# Mutating an antibody Fv against ThiS

The target is the bacterial sulfur carrier protein ThiS.

Target sequence: MSSPERITVDVNGRPVEVPPGAPVPDVLHAAGIPADRKGIAVALDGAVVPRSQWAETQVDPGAVLEVVTATQGG

Starting Fv, with heavy (HC) and light (LC) chains each numbered sequentially: VH: EVQLVESGGGLVQPGGSLRLSCAASGFTISDYYMHWVRQAPGKGLEWVASIYAGSGDTYYADSVKGRFTISADTSKNTAYLQMNSLRAEDTAVYYCARDYRKSGGDYAMDYWGQGTLVTVSS VL: DIQMTQSPSSLSASVGDRVTITCRASQSIGRALAWYQQKPGKAPKLLIYSASKLQSGVPSRFSGSRSGTDFTLTISSLQPEDFATYYCQQGLSFDEIQLTFGQGTKVEIK

This is the structural model for those sequences.
């Protein structure tokens, strides 16, 4: 994906570059996190974003995404 | 005006079964997540099960999976907890509670019933 | 699983004291944390949701805050009716719901 401009967002403390207006799934992909993986919760700037709203939720420059993975079996 | 009334608690032998009811008034149960939370005597709160009554999606704590079934009857505005294969460690007051959100996000329980006691003893 | 570690397990304080209770999540939960008050023989009562939002009807002396995975409930001026046990609860939204309460903090009035 190519764009004349990119923004930086923080994903679990690591800087990630994405196009302006990237939705949550694209940010997860850029961070190496498969968006179709089950057991993932996301908070954008501290507010939990339900999976049903990920595709329509866009990030701004400097956004902080907290991605939490549920531990299976232990 | 929101009220939740649990019923169906009692004394039961290990291995027995019991069905708890949570009658809701002042809101439409199909719009909310409903939770069961238990508290053993002198102990803290433990989440047991949740249902989104509108879709029937259900969720269980590991300690009760395979033994307990949460359900809802939207025509009666009532949630249920069927408890099978009961054990002594299931002895607790069982509360039903409504989640404050109509849609997903974070979960918190804004209204609680007064609880019903389940005692599992020989 | 997300573990909630609550401290202290109990405390004694005088009317008028500022009281703080802490809950730490074993991993990030965003602001998905609730605080409850429970008096003996009664159901829990929601005080704070979304880490810092005050539930309707709850006195303004109660407040909540977040710093990373540390969450604090503060009672700015303890009143006699605040004798109770307080619980935190993580409420993070997954595909699968797995809710966890802290162990509780018993607040005793001197």

All structures and outcomes here come from computation, and none has been measured.

## Round 1: HC G105I

HC G105, in CDR-H3, only grazes target V48 and P50. Replacing it with isoleucine is predicted to destabilize the complex severely, and the variant has no reliable binding pose. A β-branched side chain may not fit here, or the loop may need glycine's backbone freedom. The starting Fv remains the working design, the one each new mutation is made on.

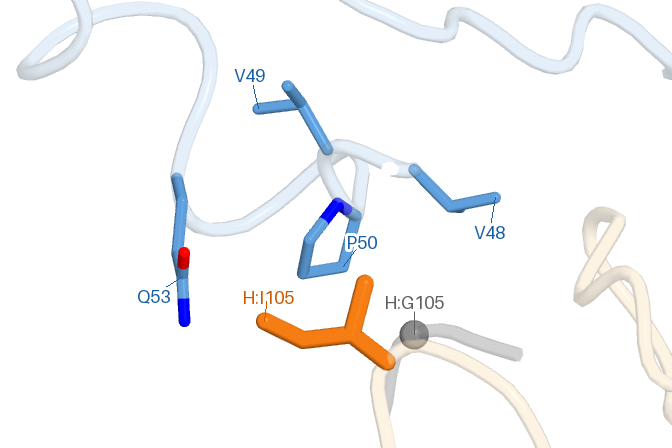
HC G105I near target V48, V49, P50 and Q53, with the old side chain in gray, the new one in orange and target residues in blue. Here and below, any dashes link polar atoms that lie close in one sampled model; the discussion ignores those that don't recur across predictions.

## Round 2: LC D95G

LC D95, in CDR-L3, rests against target K38, hydrogen-bonds to the G39 backbone and forms a salt bridge with R51. Glycine in its place is computed to be highly unfavorable, and the Fv cannot be placed with confidence. The likely cost is the carboxylate, which suits this basic patch of ThiS, though a floppier loop could also contribute.

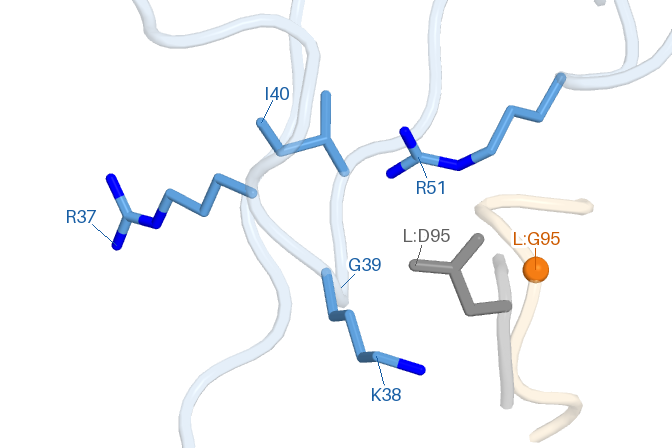
LC D95G overlaid on the earlier pose, beside target K38, G39 and R51.

## Round 3: HC G104Y + LC D95N

HC G104, in CDR-H3, lightly brushes target P50, while LC D95 engages target K38, G39 and R51. With tyrosine and asparagine there, predicted affinity is much lower. No dependable pose emerges. Asparagine keeps aspartate's shape without its charge, and tyrosine adds a large ring where there was no side chain, so either mutation could be responsible.

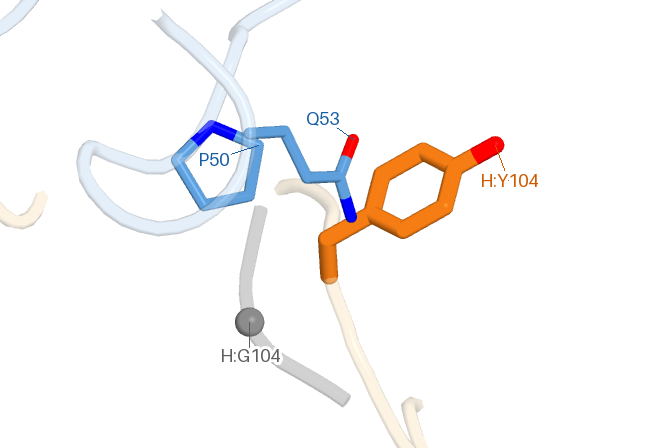
HC G104Y superimposed on the earlier pose, near target P50 and Q53.

## Round 4: LC S28F

LC S28, in CDR-L1, hydrogen-bonds to target E66. The mutation to phenylalanine is predicted to destabilize the complex, and the binding geometry becomes uncertain. A bulky nonpolar ring is plausibly a poor neighbor for that carboxylate, which it could crowd or shield from water.

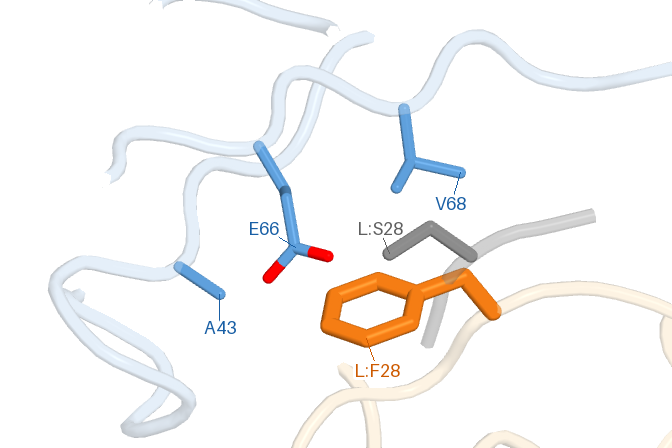
LC S28F with target A43, E66 and V68.

## Round 5: LC R31S + LC S93N

LC R31, in CDR-L1, hydrogen-bonds to the backbone of target D45 and lies against G46, with which it shares a main-chain hydrogen bond. LC S93, in CDR-L3, skims target A41 and V48. The pair is computed to be favorable, and both mutations enter the working design.

LC S31 keeps the interactions with target G46 but gives up the bond to D45, and LC N93 makes no lasting target contact. These contacts don't explain the gain, and neither mutation can be credited alone.

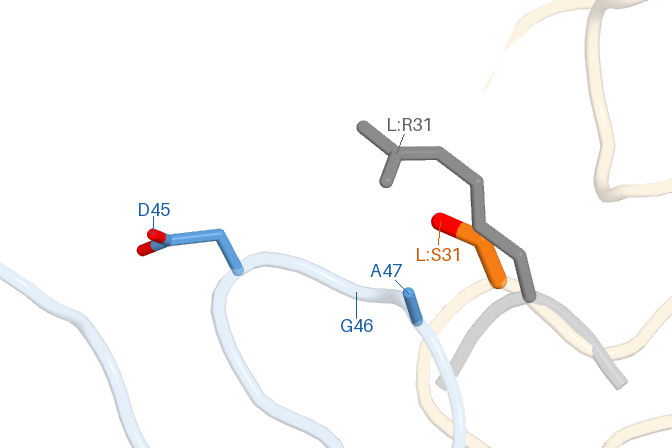
LC R31S beside target D45, G46 and A47.

## Round 6: LC Q27W + LC I97K

LC Q27, in CDR-L1, lies against target V68, and LC I97, in CDR-L3, against target A70. Predicted affinity is far lower with tryptophan and lysine at these sites, and there is no trustworthy pose to inspect. The indole may be too large, or lysine may bring an unpaired charge to a nonpolar contact.

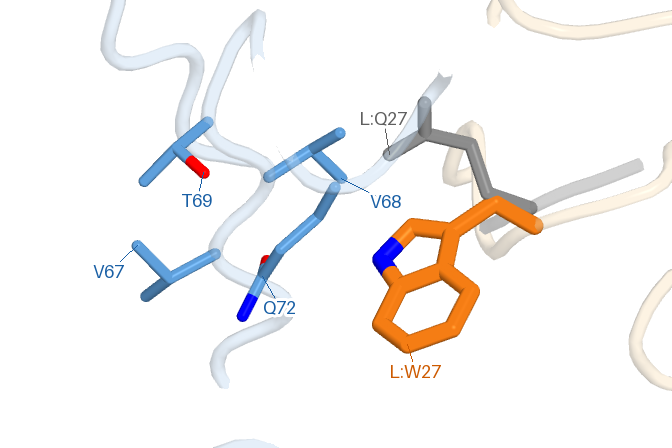
LC Q27W near target V67, V68, T69 and Q72.

## Round 7: HC D106E

HC D106, in CDR-H3, makes only glancing contact with target V48. Lengthening it to glutamate is computed to be unfavorable, so aspartate stays. HC E106 does settle against target V48, and HC R101 gains a hydrogen bond to the backbone of that valine. The contacts leave the loss unexplained, and they show that added interactions need not improve a design.

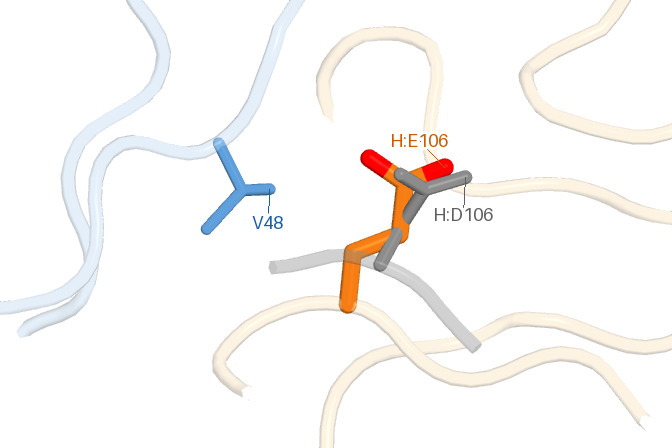
HC D106E next to target V48.

## Round 8: HC G105F + LC F94I

HC G105 sits at the edge of target V48 and P50, whereas LC F94, in CDR-L3, spreads across target G39, I40, A41, V68 and A70. Together the mutations are predicted to destabilize the complex greatly, leaving no credible pose. Isoleucine probably cannot cover the surface that the flat ring does, but round 1 shows that changing HC G105 can be costly by itself.

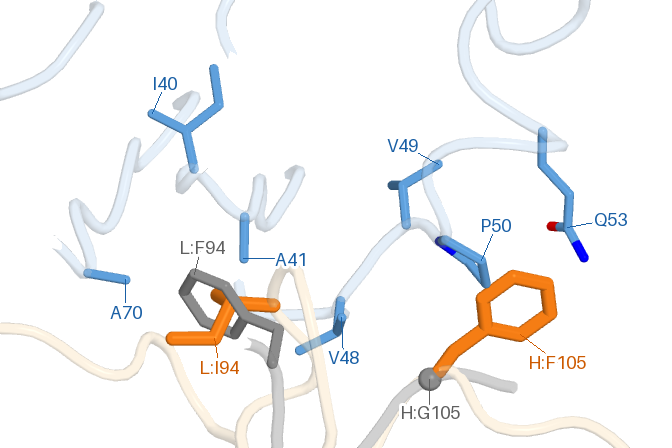
LC F94I + HC G105F laid over the earlier pose, with target I40, A41, V48, P50 and A70.

## Round 9: HC D106L + LC D95T

In the working design, HC D106 grazes target V48 and LC D95 hydrogen-bonds to the backbone of target G39. Swapping them for leucine and threonine is computed to be strongly unfavorable, and the Fv's placement is unreliable. Both mutations remove a negative charge. The result fits a need for aspartate at LC 95, although the leucine may share the blame.

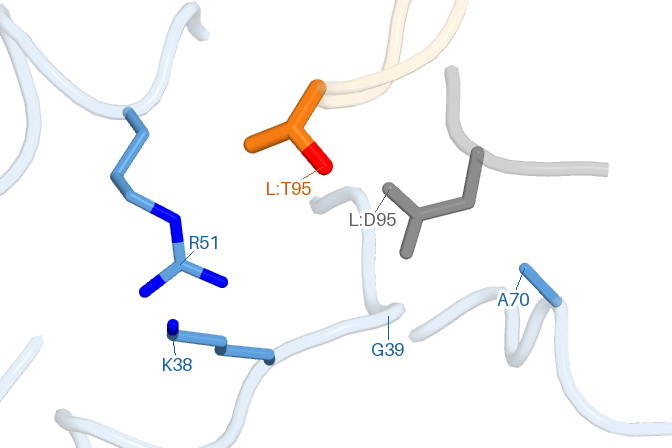
LC D95T overlaid on the earlier pose, among target K38, G39, R51 and A70.

## Round 10: HC G105F + LC E96I

HC G105 brushes target V48 and P50. LC E96, in CDR-L3, rests on target A70 and T71 and hydrogen-bonds to the Q72 backbone. The double mutant's predicted affinity is much lower, with no well-defined pose. An isoleucine side chain cannot form hydrogen bonds, but its effect can't be separated from that of the phenylalanine in CDR-H3.

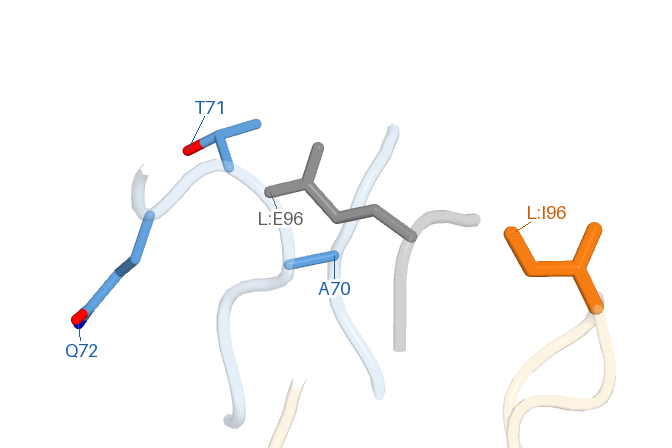
LC E96I placed on the earlier pose, near target A70, T71 and Q72.

## Round 11: LC G30D + LC S31Y

In CDR-L1, LC G30 is just within reach of target A43, G46 and E66, and LC S31 lies against target G46, bonded main chain to main chain. The pair is predicted to destabilize the complex sharply, and no convincing pose results. Aspartate may be repelled by target E66, while tyrosine may crowd the close approach to the target's G46 loop.

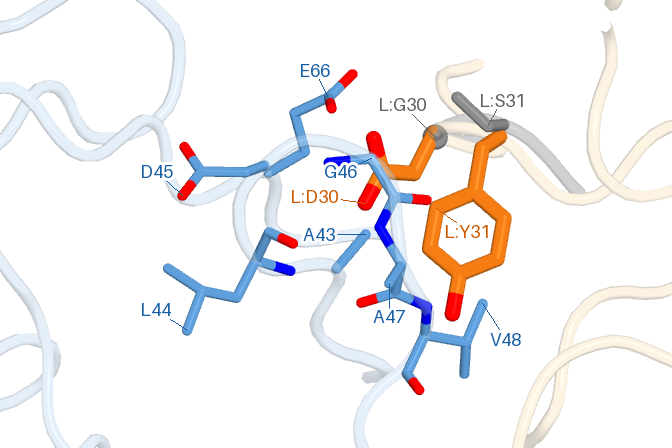
LC G30D + LC S31Y superimposed on the earlier pose, with target A43, D45, G46 and E66.

## Round 12: HC G105Q

Here HC G105, with its faint contacts to target V48 and P50, becomes glutamine. The mutation is computed to be unfavorable, though less so than isoleucine was in its round. HC Q105 still only grazes the same residues. A flexible side chain is perhaps easier to accommodate, but it gains no packing, and the loop seems to prefer glycine.

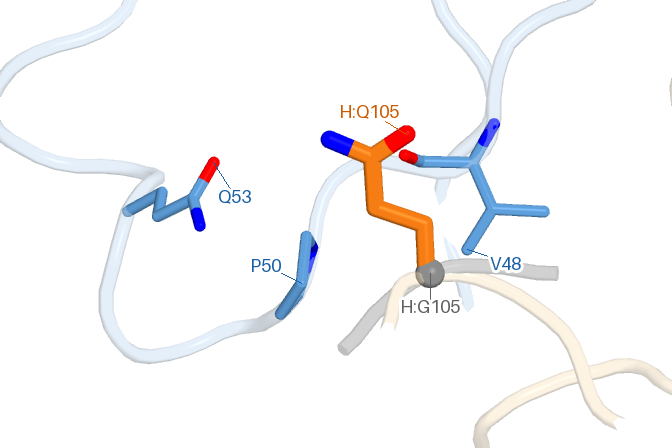
HC G105Q beside target V48, P50 and Q53.

## Round 13: HC G104L + LC S28D

HC G104 skims target P50, and LC S28 hydrogen-bonds to target E66. With leucine and aspartate, predicted affinity is far lower and the pose is unresolved. A carboxylate next to target E66 would be expected to repel it, and leucine could distort the glycine-rich tip of CDR-H3. Either or both may matter.

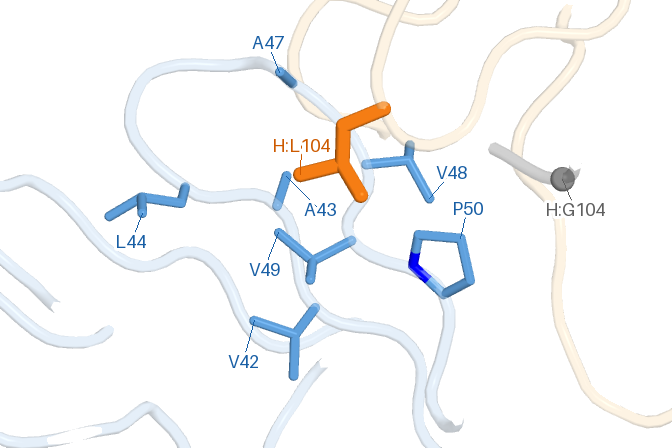
HC G104L laid over the earlier pose, with target residues including A47, V48, V49 and P50.

## Round 14: HC G105Y + LC L92E

HC G105 lies at the margin of target V48 and P50, and LC L92, in CDR-L3, presses against target V68. This combination is computed to be very unfavorable, and the Fv finds no reliable placement. Glutamate would put a charge against a hydrophobic valine, probably adding to the cost of replacing HC G105.

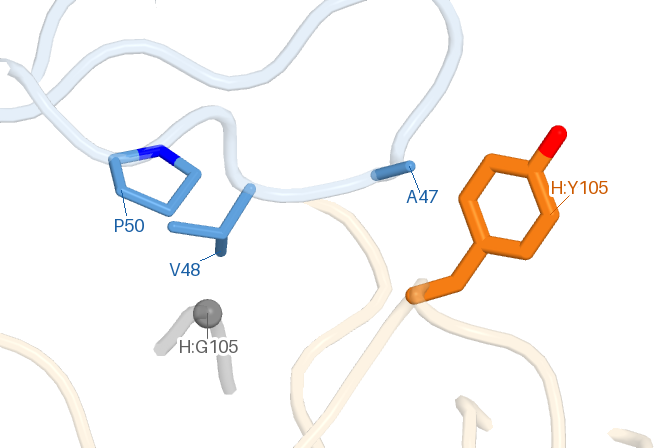
HC G105Y overlaid on the earlier pose, near target A47, V48 and P50.

## Round 15: LC G30L

LC G30 has only marginal contact with target A43, G46 and E66. Leucine here is predicted to stabilize the complex and joins the working design.

LC L30 nestles against target A41, V42, A43, V48, E66 and V68, and the pose shifts. LC S28 trades its hydrogen bond to target E66 for packing against V68. LC S31 loses its packing and main-chain pairing with target G46 but forms a different hydrogen bond to that residue's backbone. HC R101 gains a bond to the backbone of target V48.

The likely benefit is that leucine covers a mostly nonpolar strand surface that glycine left open. Aspartate, tried here as part of round 11, would suit that surface poorly.

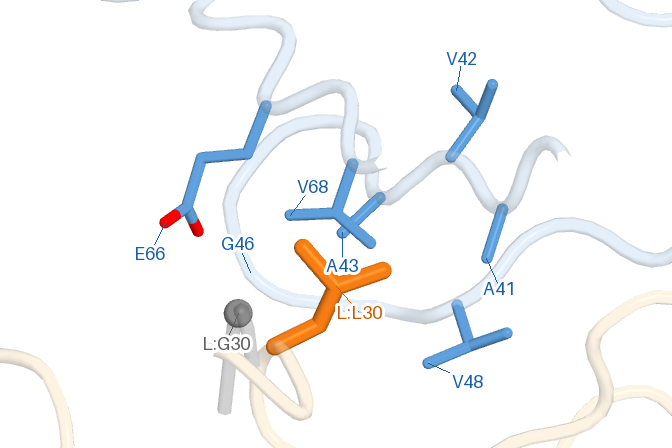
LC G30L with target A41, V42, A43, V48, E66 and V68.

## Round 16: HC S103L + HC G104S

In CDR-H3, HC S103 brushes target P50 and Q53, and HC G104 brushes P50. Predicted affinity is essentially unchanged by the pair, which is not carried forward. HC L103 grazes target Q53 and HC S104 grazes P50, while HC R101 and HC D106 lose their hold on target V48. Those contacts apparently contribute little, and glycine is not strictly required at HC 104 in this setting.

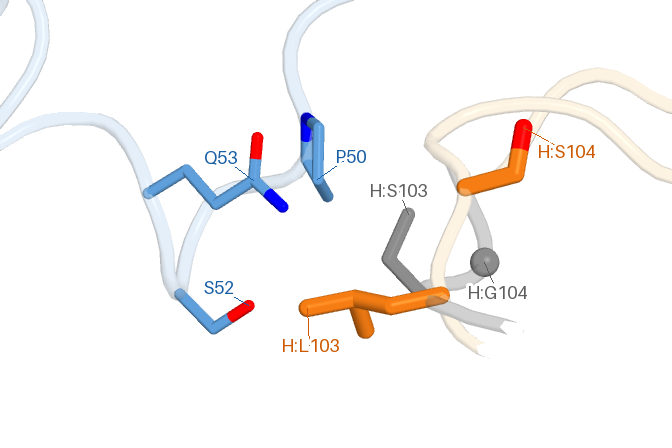
HC S103L + HC G104S near target P50, S52 and Q53.

## Round 17: HC R101S + HC D106E

Within CDR-H3, HC R101 hydrogen-bonds to the backbone of target V48, and HC D106 now leans on the same valine. With serine and glutamate, predicted affinity is higher, and both pass into the working design.

HC S101 has no persistent target contact and HC E106 only skims target V48, but LC D95 regains its packing against target K38. The benefit may therefore be indirect. HC D106E alone was computed to be unfavorable in round 7, so the difference could lie in HC R101S, in the pose that came with LC G30L, or in their combination.

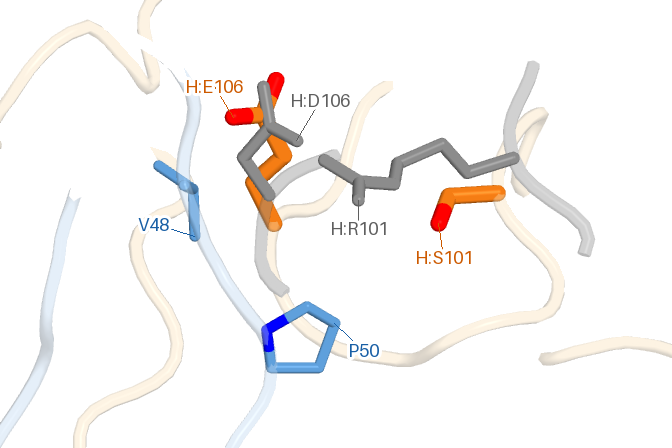
HC R101S + HC D106E beside target V48 and P50.

## Round 18: LC S31R + LC Q98S

LC S31 hydrogen-bonds to the backbone of target G46, while LC Q98, in CDR-L3, has no consistent contact with ThiS. The pair is predicted to destabilize the complex and is dropped. LC R31 rests against target G46 without the hydrogen bond, and LC S98 stays out of steady contact. This agrees with round 5 in pointing toward serine at LC 31, though both rounds include a second mutation.

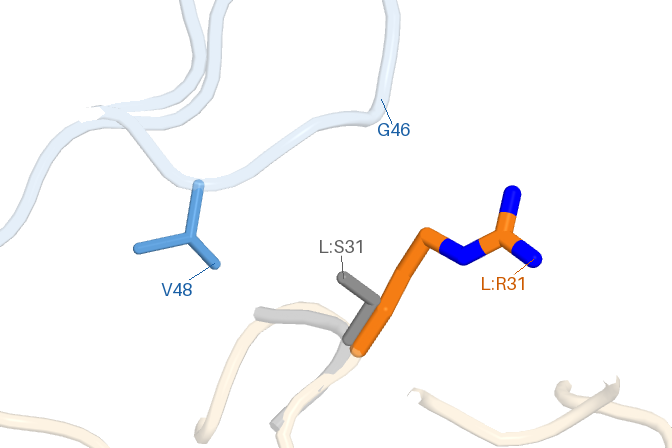
LC S31R with target G46 and V48.

## The resulting design

The best design is the one from round 17, carrying LC G30L + LC R31S + LC S93N + HC R101S + HC D106E. Its predicted affinity is much higher than that of the starting Fv, and its interface is modelled with moderate confidence.

Final sequence: VH: EVQLVESGGGLVQPGGSLRLSCAASGFTISDYYMHWVRQAPGKGLEWVASIYAGSGDTYYADSVKGRFTISADTSKNTAYLQMNSLRAEDTAVYYCARDYSKSGGEYAMDYWGQGTLVTVSS VL: DIQMTQSPSSLSASVGDRVTITCRASQSILSALAWYQQKPGKAPKLLIYSASKLQSGVPSRFSGSRSGTDFTLTISSLQPEDFATYYCQQGLNFDEIQLTFGQGTKVEIK

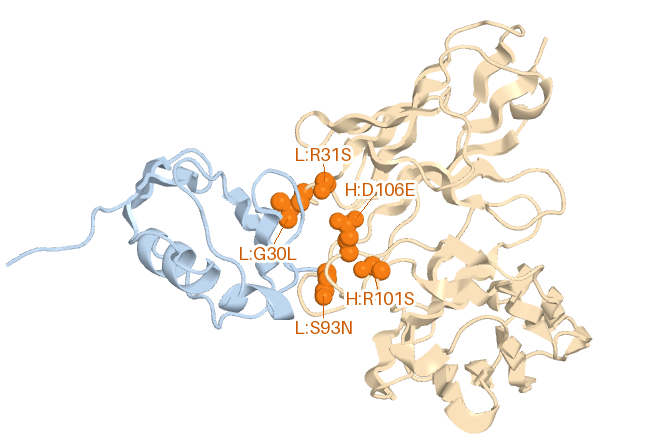
The whole final complex, with ThiS in pale blue, the Fv in pale orange and the side chains that differ from the start as orange spheres.

## What ThiS wants from a binder

The predictions favor an interface carried by the light chain, with hydrophobic side chains covering the target strands around A41, V48 and V68. Leucine at LC 30 has the clearest support, since it improves the design on its own. LC L92 and the aromatic LC F94 extend that cover, although they were only mutated alongside HC G105.

Around this core, the models favor specific polar partners. Aspartate at LC 95 pairs with target R51, lies against K38 and bonds to the backbone of G39 and I40. Framework LC R66 forms a salt bridge with target E66, the small LC S31 bonds to the backbone of target G46, and LC Q27 bonds to target T71. CDR-H3 touches little, yet it fares best with glycine at HC 105 and, in the final background, HC S101 together with HC E106.

The predictions argue against replacing HC G105 or LC D95, and against a bulky ring at LC 28. More tentatively, because the evidence comes from paired mutations, they disfavor acidic residues at LC 28, 30 and 92, near target E66 and V68, and large side chains at LC 31 and HC 104.